# A nanobody interface with an FHA domain-containing protein

The target was an FHA domain-containing protein from uncultured Acetatifactor sp., possibly a single domain of it: MIGRKSGQGIPIQIEVYAGRCRNKTASLELHDRLTIGSAADCDIIFDDSEVAPLHSCIRVDGDQVYIEDLGSPQGTALNGMRIQGQNRLRSGETISIGPVEFGLRYARPERGIV

The starting nanobody was: QVQLVESGGGLVQAGGSLRLSCAASGFTVGDETMHWYRQAPGKEREWVAAIEAYTDRTHYADSVKGRFTISRDNAKNTVYLQMNSLKPEDTAVYYCNVKLSLEPGFRIGYWGQGTQVTVSA

Here is the predicted structure of the unmutated complex.
Amino acid sequence: MIGRKSGQGIPIQIEVYAGRCRNKTASLELHDRLTIGSAADCDIIFDDSEVAPLHSCIRVDGDQVYIEDLGSPQGTALNGMRIQGQNRLRSGETISIGPVEFGLRYARPERGIV
Amino acid sequence: QVQLVESGGGLVQAGGSLRLSCAASGFTVGDETMHWYRQAPGKEREWVAAIEAYTDRTHYADSVKGRFTISRDNAKNTVYLQMNSLKPEDTAVYYCNVKLSLEPGFRIGYWGQGTQVTVSA
């Protein structure tokens, strides 16, 4: 299994910087993807009319983590710059979707599992 | 912190039964609506069943109604899925899920790692 063991995820922390939930944090695991949106079946749910039901996702592809916009009307910004499709997502970078702005942190897995 | 661990999957003949368990920690299962989902190879994850917080009212996908029963044991902080009259179409990895509200308007979905159910013809 290249880049990630089955059943094991990357610990991530998110911190909301702007929007209704400012200064709140959450911890999750990223296995292969986490969906972000207003729909109840997303992994990270922001109940806001300017957040699309399936707005963006965070994905693992090999050793790298990506942020992807899933065709949202408002778009997804990374560090203040609107992305087209997907971009590499580094730990500590800031994501904006609609009125919500949050940071995401993760540690790299040990390379001994490749 | 929040953890969901599924178990009870296996290989079973069509028409057989299995009971899946989801042991939860980091929150109280009786205070939350709990869900089962499943994902067959090459398909999208689909919702299967739910049991509502506090009232224990249950809901099911049409494809499993009358065959599957969701329940919980609050003393063991565990949710169950009793699966009867299993069909090859029920073959999937089954996941337990809870959505916890950190604030109004901000919820996080937590998933277990899943348990494989394989139904042979």

The target site included nonpolar strand residues, among them V16, A26, L28, I44, I45 and F46. It also held K24 in a strand, and C21, D43 and D47 in loops. Numbering is sequential along each chain and follows no antibody scheme.

All structures were computed, and changes in binding reflect how a prediction model rated each interface, with nothing measured. Each step made replacements in the working design, the best design up to that point.

## The CDR3 loop

Step 1 introduced L102→A/G105→R/F106→Y into CDR3, the nanobody's third hypervariable loop, and the variant ranked lower than the start. The replacements shortened a leucine, put a long cation in place of a flexible glycine and added a hydroxyl to an aromatic ring. Neither design could be placed reliably on the target, so contacts could not explain the result.

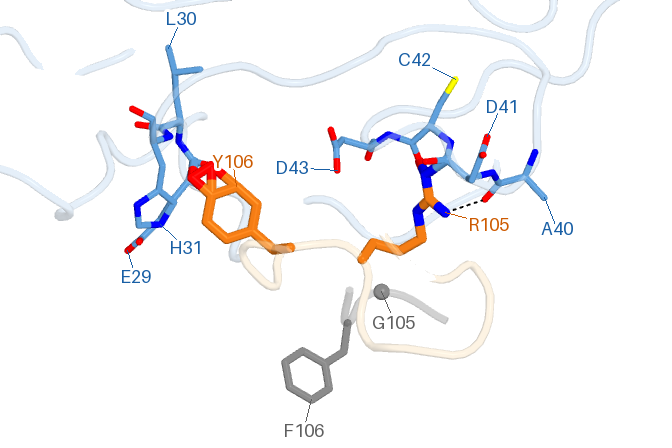
Binder replacements F106→Y and G105→R are overlaid near target E29, H31 and D43, with old side chains gray, new ones orange and target residues blue. These views use one predicted model apiece and draw its polar contacts as dashes; the description keeps to bonds found in a majority of the models.

With L102→F/P104→D in step 2, predicted binding was reduced. An aromatic ring replaced the leucine, and an acid replaced the proline that restrained the loop's backbone. The binding arrangement remained uncertain, as did the cause.

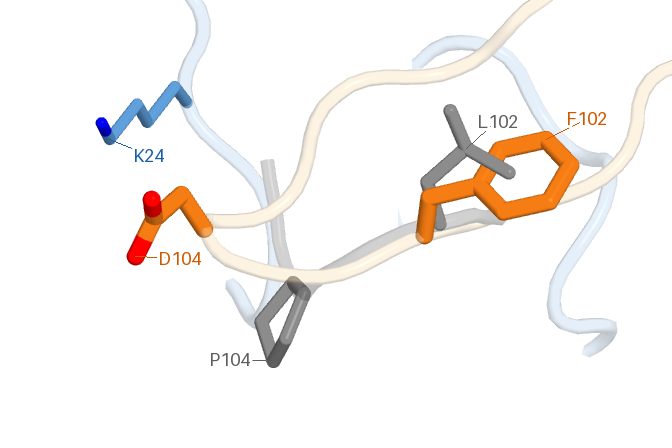
An overlay shows binder P104→D and L102→F with target K24.

Step 3 tried P104→Q/G109→L/Y110→Q, and the modelled interaction got weaker. Exchanging both a proline and a glycine may have altered the shapes available to CDR3, but there was no dependable complex in which to check this.

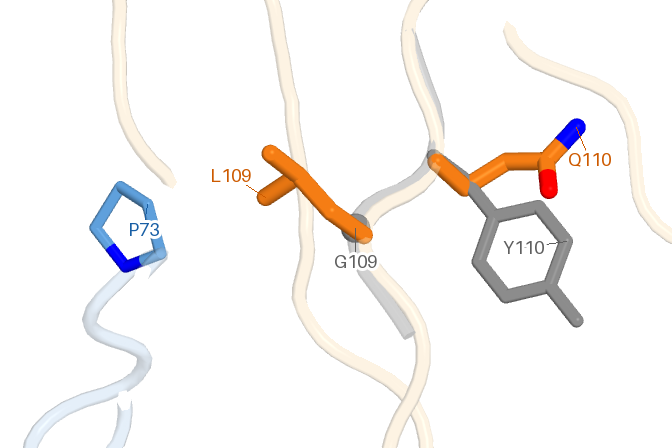
Binder G109→L and Y110→Q appear in an overlay with target P73.

The step 4 variant, E103→D/G105→Y/G109→S, was less likely to bind, by the model. It kept the negative charge at position 103 on a shorter side chain and gave both CDR3 glycines side chains. Its position on the target was unresolved.

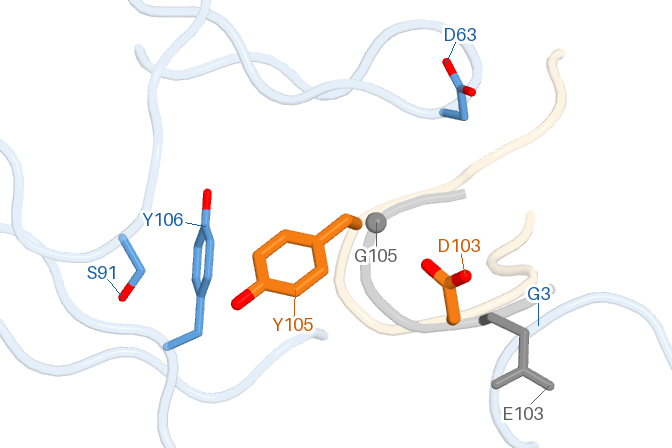
Binder G105→Y and E103→D are overlaid alongside target G3, D63, S91 and Y106.

In step 5, E103→V/F106→L/G109→Y ranked lower. This combination removed the acid at 103, shrank the nonpolar residue at 106 and put a large ring at 109. The model again offered no contacts firm enough to interpret.

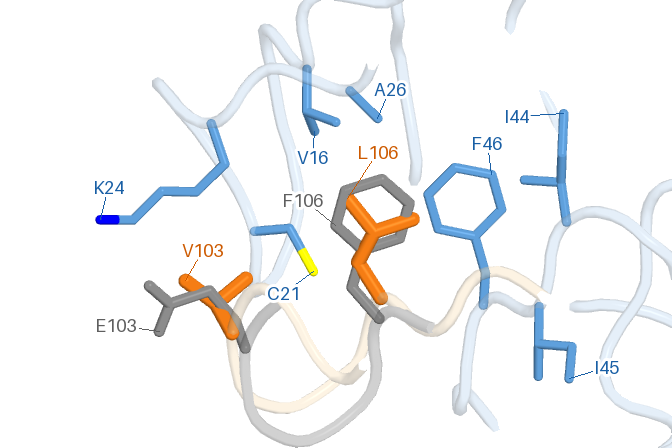
Binder F106→L and E103→V are shown with target V16, K24, I44 and F46.

## The base and middle of CDR3

Step 6 made K99→E/E103→A, which reduced predicted binding. The charge at the base of CDR3 was reversed, and the acid in its middle became a small neutral residue. No clear binding arrangement emerged, and the starting sequence remained the working design.

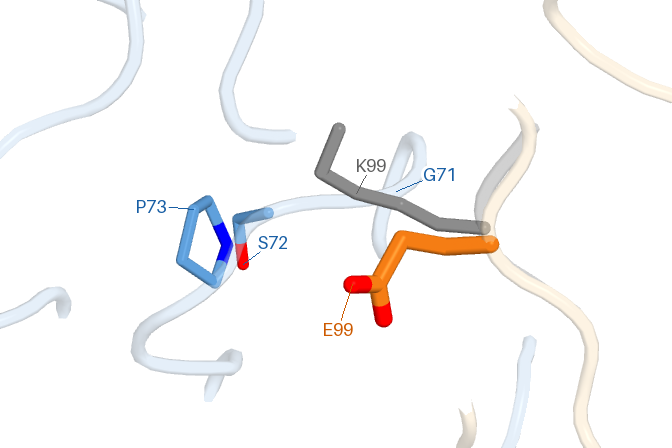
An overlay shows binder K99→E with target G71, S72 and P73.

Step 7 combined Y54→N/K99→V/E103→V/G109→A, and the modelled interaction got stronger. The nanobody now had a defined place on the target. Binder V103 lay against target K24, whose long hydrocarbon stem can accommodate a nonpolar neighbour. Binder A109 rested on target D43, and their backbones shared a hydrogen bond. Binder V99 only grazed target I45, while N54, in the nanobody's CDR2, made no consistent contact.

Valine at 103 and alanine at 109 were plausible contributors, but no replacement could be credited alone. Valine had not been enough in step 5, where it came with leucine at 106 and tyrosine at 109. All four replacements were carried forward.

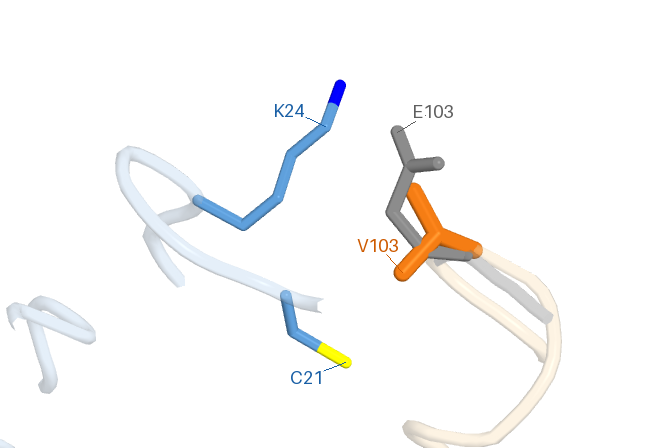
Binder E103→V is shown with target C21 and K24.

After V103→E/I108→H in step 8, the design ranked far lower. In the working design, V103 had touched target K24, and binder I108 had nestled among target A26, L28 and I44. The variant no longer had a reliable placement. A polar histidine ring probably suited that nonpolar patch poorly, and any attraction between the restored glutamate and target K24 did not rescue the combination.

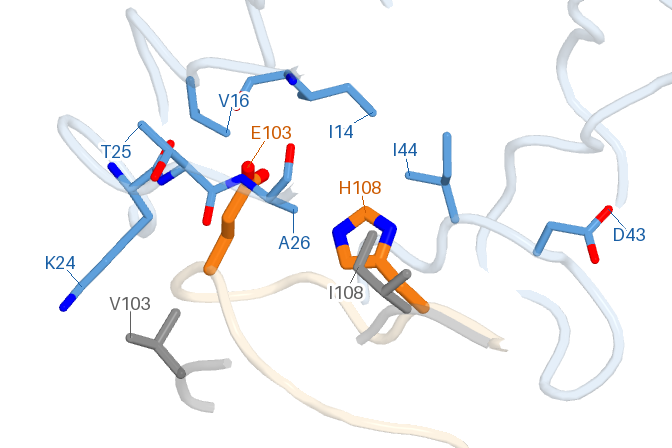
Binder I108→H and V103→E are overlaid near target V16, K24, A26 and I44.

Step 9 introduced F106→M/R107→K, and predicted binding was improved. Binder F106 had packed against target V16, I44 and F46. Methionine kept those partners and also reached target F102, perhaps because its flexible chain followed the hydrophobic surface better than a rigid ring.

At binder position 107, lysine kept the backbone hydrogen bond to target I45 but gave up arginine's packing on that residue and its salt bridge to target D47. This made methionine the likelier source of the gain, although it was not tested alone. Both replacements entered the working design.

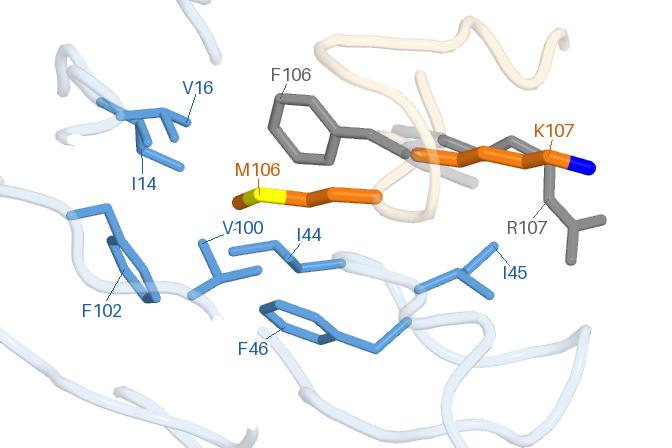
Binder F106→M and R107→K are shown with target V16, I44, I45, F46 and F102.

## The target's D43 to D47 stretch and neighbouring strands

In step 10, L102→F/G105→K/K107→S/I108→V made the modelled interaction much weaker. Binder L102 had fitted against target V16, K24, T25 and A26, and binder I108 against target L28 and I44. The backbones of binder G105 and K107 had bonded to target D47 and I45, respectively. The variant could not be positioned with confidence. Extra bulk at 102, shorter reach at 108 or the loss of glycine's freedom could each have disturbed the fit.

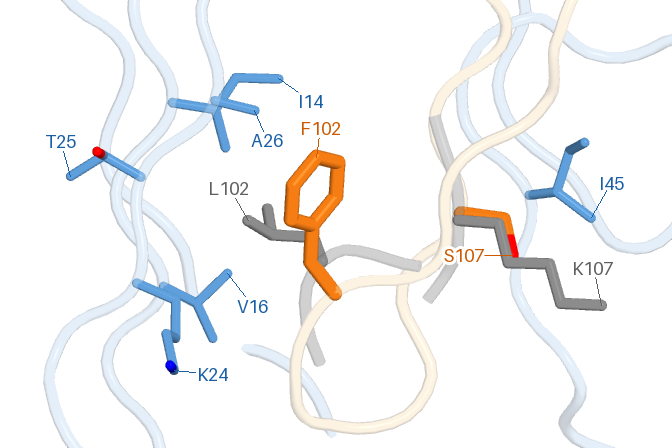
An overlay shows binder L102→F and K107→S with target V16, K24, A26 and I45.

Step 11 tested L102→I/G105→K/Y110→A, giving a nanobody far less likely to bind, by the model. Its placement became uncertain. Isoleucine branches closer to the backbone than leucine and may have fitted less well beside target K24 and A26. Lysine again replaced the glycine bonded to target D47, and alanine removed the ring that had leaned on target L28.

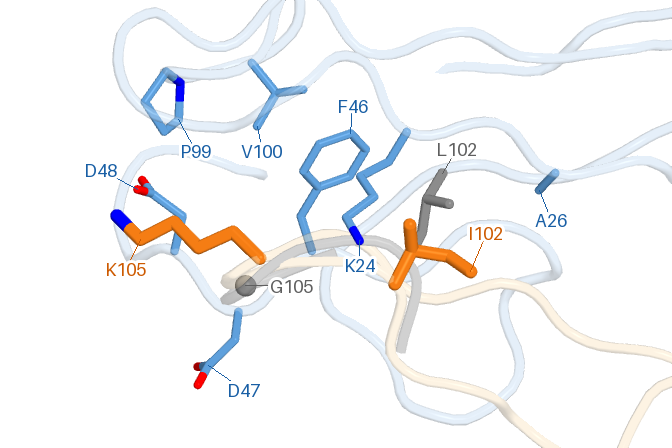
Binder L102→I and G105→K are overlaid near target K24, A26, D47 and D48.

Step 12, G105→R/M106→L/A109→H/Y110→M, ranked far lower. Here the nanobody shifted on the target. Binder R105 kept the backbone bond to target D47 and added a salt bridge to target D48. Binder L106 touched target A18 and F46, losing methionine's contacts with target V16, I44 and F102. Binder H109 kept the backbone bond to target D43 without alanine's packing, and position 110 moved from target L28 to target A26 and S27.

Unchanged residues were affected too. Binder V103 left target V16 and K24 for A18, while binder K107 and I108 gained contacts with target I45 and V16, respectively. The new contacts, salt bridge included, apparently did not make up for the displaced nonpolar packing. The step 9 sequence remained the working design.

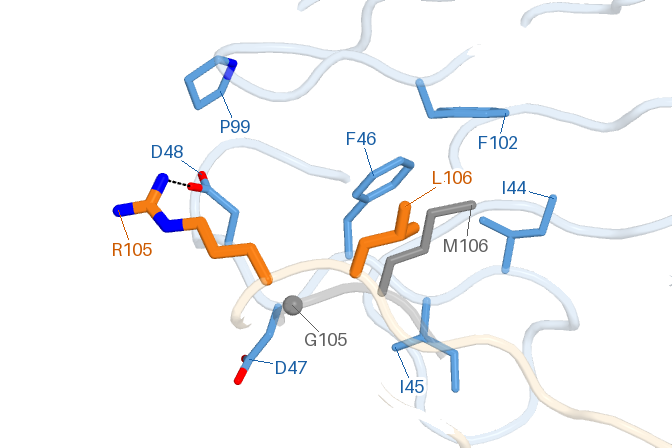
Binder M106→L and G105→R are shown with target I44, F46, D47 and D48.

## Binder position 107 and its surroundings

With D56→R/K107→R in step 13, predicted binding was greatly reduced. Binder R107 kept the backbone bond to target I45 and recovered both its packing there and the salt bridge to target D47. Position 56, in CDR2, made no lasting contact with either charge.

Elsewhere, binder L102 and V103 lost touch with target V16, and binder M106 lost target I44 while gaining target C21. Binder I108 gained target A26, and binder Y110 formed a hydrogen bond to the backbone of target S27. Looser packing on target V16 and I44 may have outweighed these gains.

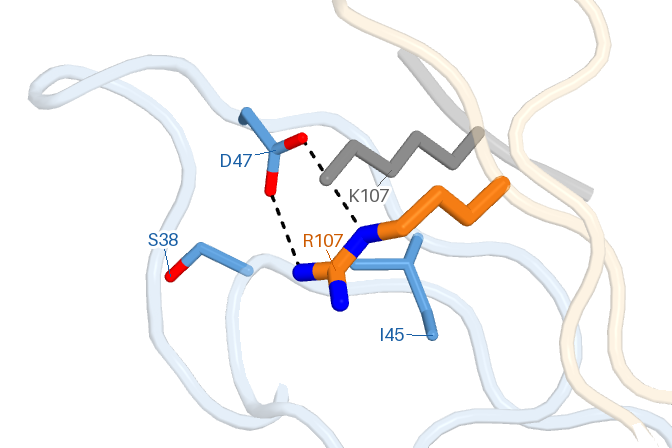
Binder K107→R is shown with target S38, I45 and D47.

Step 14 made K107→W/Y110→W, and the modelled interaction got far weaker. Binder K107 had paired its backbone with target I45, and binder Y110 had rested on target L28. The bulky tryptophans may have been hard to accommodate there, but the predicted complex was too uncertain to show which mattered.

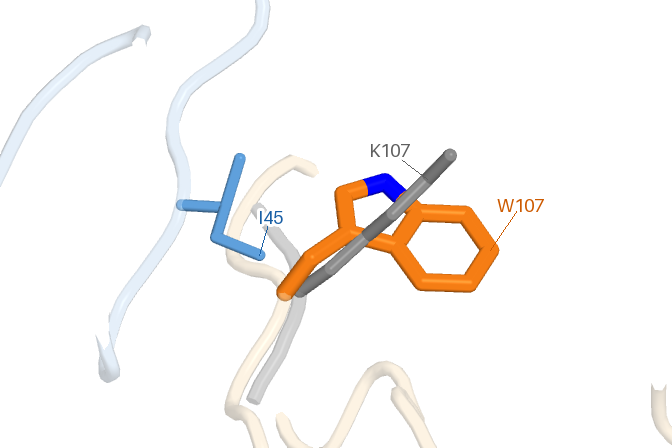
Binder K107→W appears in an overlay with target I45.

The step 15 pair, K107→L/Y110→D, ranked much lower. Leucine could in principle have kept the backbone bond to target I45, whereas aspartate put a charge where a ring had met the nonpolar target L28. Both replacements also made the loop more negative near an acidic part of the target. With no trustworthy placement, these explanations remained tentative.

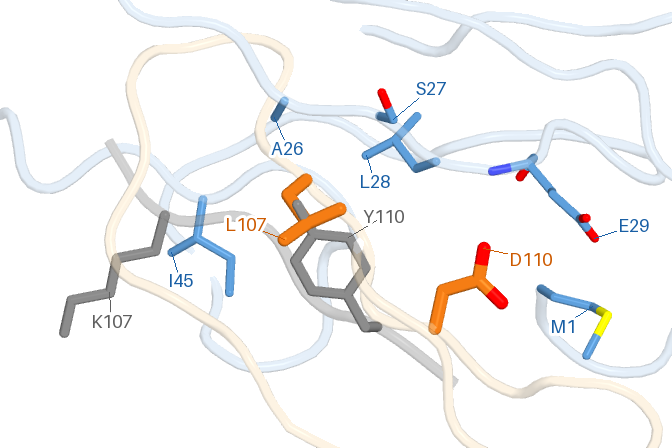
Binder K107→L and Y110→D are overlaid near target L28, E29 and I45.

Step 16 introduced D56→R/S101→P/K107→R, and predicted binding was improved. Binder R107 again added packing on target I45 and a salt bridge to target D47 to the backbone bond that lysine had made. Binder positions 56 and 101 had no persistent target contact before or after.

This variant differed from that of step 13 only by S101→P, so in this background the proline turned a large loss into a gain. Direct contact did not explain its effect. Proline restricts backbone rotation and may have held the neighbouring L102 and V103 in a shape suited to the target. The separate value of either arginine remained unknown, and all three replacements were carried forward.

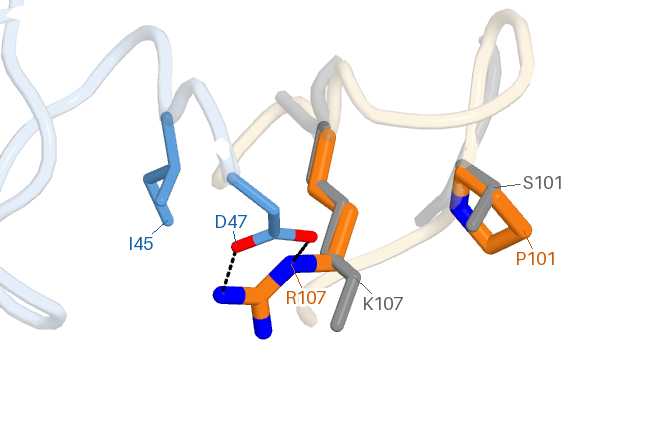
Binder K107→R and S101→P are shown with target I45 and D47.

## The nonpolar contacts of CDR3

In step 17, L102→F/P104→S/R107→T/Y110→W left the nanobody much less likely to bind, by the model. Binder L102 had packed on target V16 and K24 to A26, and binder P104 on target C21, while binder Y110 had only brushed target A26 and S27. Threonine could not reproduce arginine's salt bridge to target D47. The variant had no well-defined placement. Every design with phenylalanine at binder position 102 had ranked lower, which suggested a poor fit, though other replacements always accompanied it.

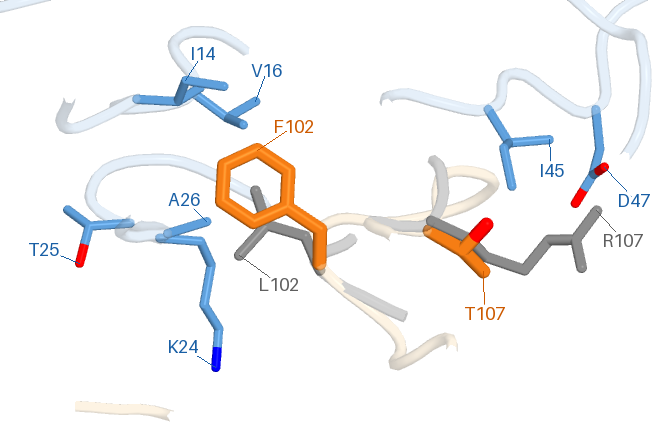
An overlay shows binder R107→T and L102→F with target V16, K24, I45 and D47.

Step 18 tried M106→L/I108→T, and the modelled interaction became much weaker. Binder M106 had covered target V16, I44 and F46, and binder I108 had covered target L28 and I44. Leucine has less reach than methionine, and threonine is smaller and more polar than isoleucine. Together they probably undermined the packing around target I44, although the variant's contacts could not be read reliably.

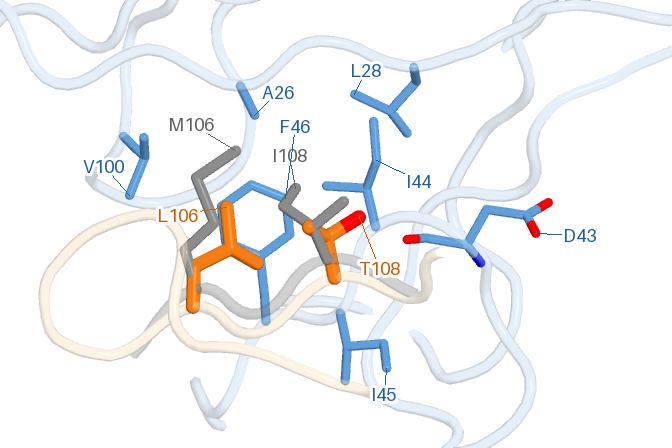
Binder M106→L and I108→T are overlaid near target L28, I44 and F46.

With V99→F/L102→P/A109→L in step 19, the design ranked far lower. Proline removed the leucine side chain that had lain against target V16 and K24 to A26. Larger residues replaced binder V99, which had just reached target I45, and binder A109, which had packed on and bonded to target D43. Lost packing, crowding or a distorted backbone could each explain why the model no longer settled on a placement.

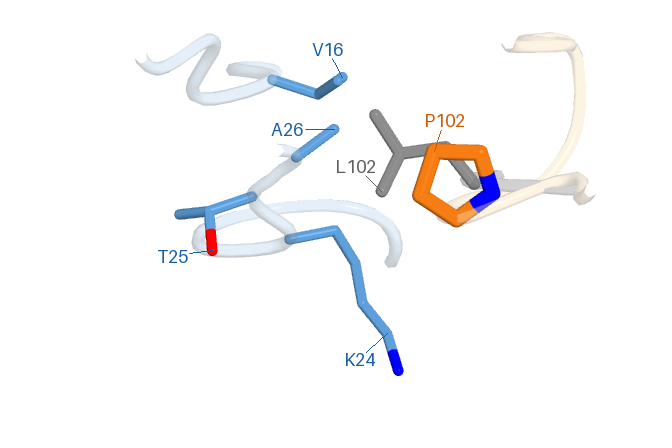
Binder L102→P appears in an overlay with target V16, K24, T25 and A26.

## The whole interface

The best design came from step 16 and carried Y54→N/D56→R/K99→V/S101→P/E103→V/F106→M/G109→A. It ranked far higher than the start, and its interface was predicted with moderate confidence.

Its sequence was: QVQLVESGGGLVQAGGSLRLSCAASGFTVGDETMHWYRQAPGKEREWVAAIEANTRRTHYADSVKGRFTISRDNAKNTVYLQMNSLKPEDTAVYYCNVVLPLVPGMRIAYWGQGTQVTVSA

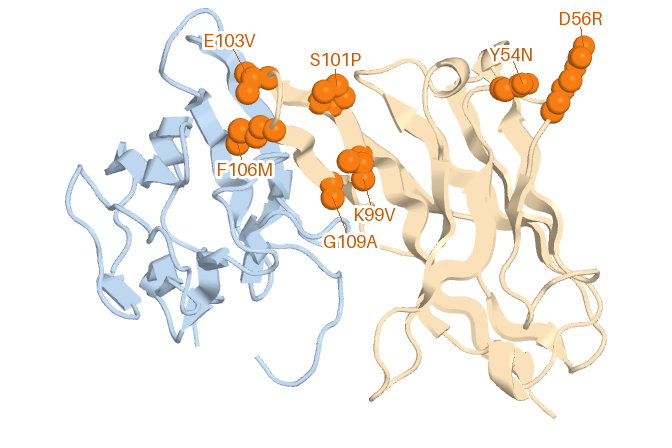
The whole final complex is shown with the target pale blue, the binder pale orange and side chains that differ from the start as orange spheres.

The predictions favoured a CDR3 that ran along the target's backbone, with binder G105, R107 and A109 hydrogen-bonded to target D47, I45 and D43, respectively. The preferred residues there were glycine at 105, a small alanine at 109 and a long, positively charged side chain at 107.

Nonpolar side chains of moderate size carried the rest of the interface. The model favoured leucine at 102 and valine at 103 against target V16 and K24, and proline at 104 against target C21. It also favoured a flexible methionine at 106 over target V16, I44 and F46, and isoleucine at 108 against target L28 and I44. Proline at 101 helped without steadily touching the target, probably by shaping the loop.

Because replacements came in groups, the cautions apply most firmly to the combinations tried. The predictions argued against reshaping the leucine at 102, placing polar residues at 103 or 108, adding bulk at 105 or 109, and exchanging the tyrosine at 110. They also disfavoured designs that gained a salt bridge while disturbing the packing on target V16 and I44.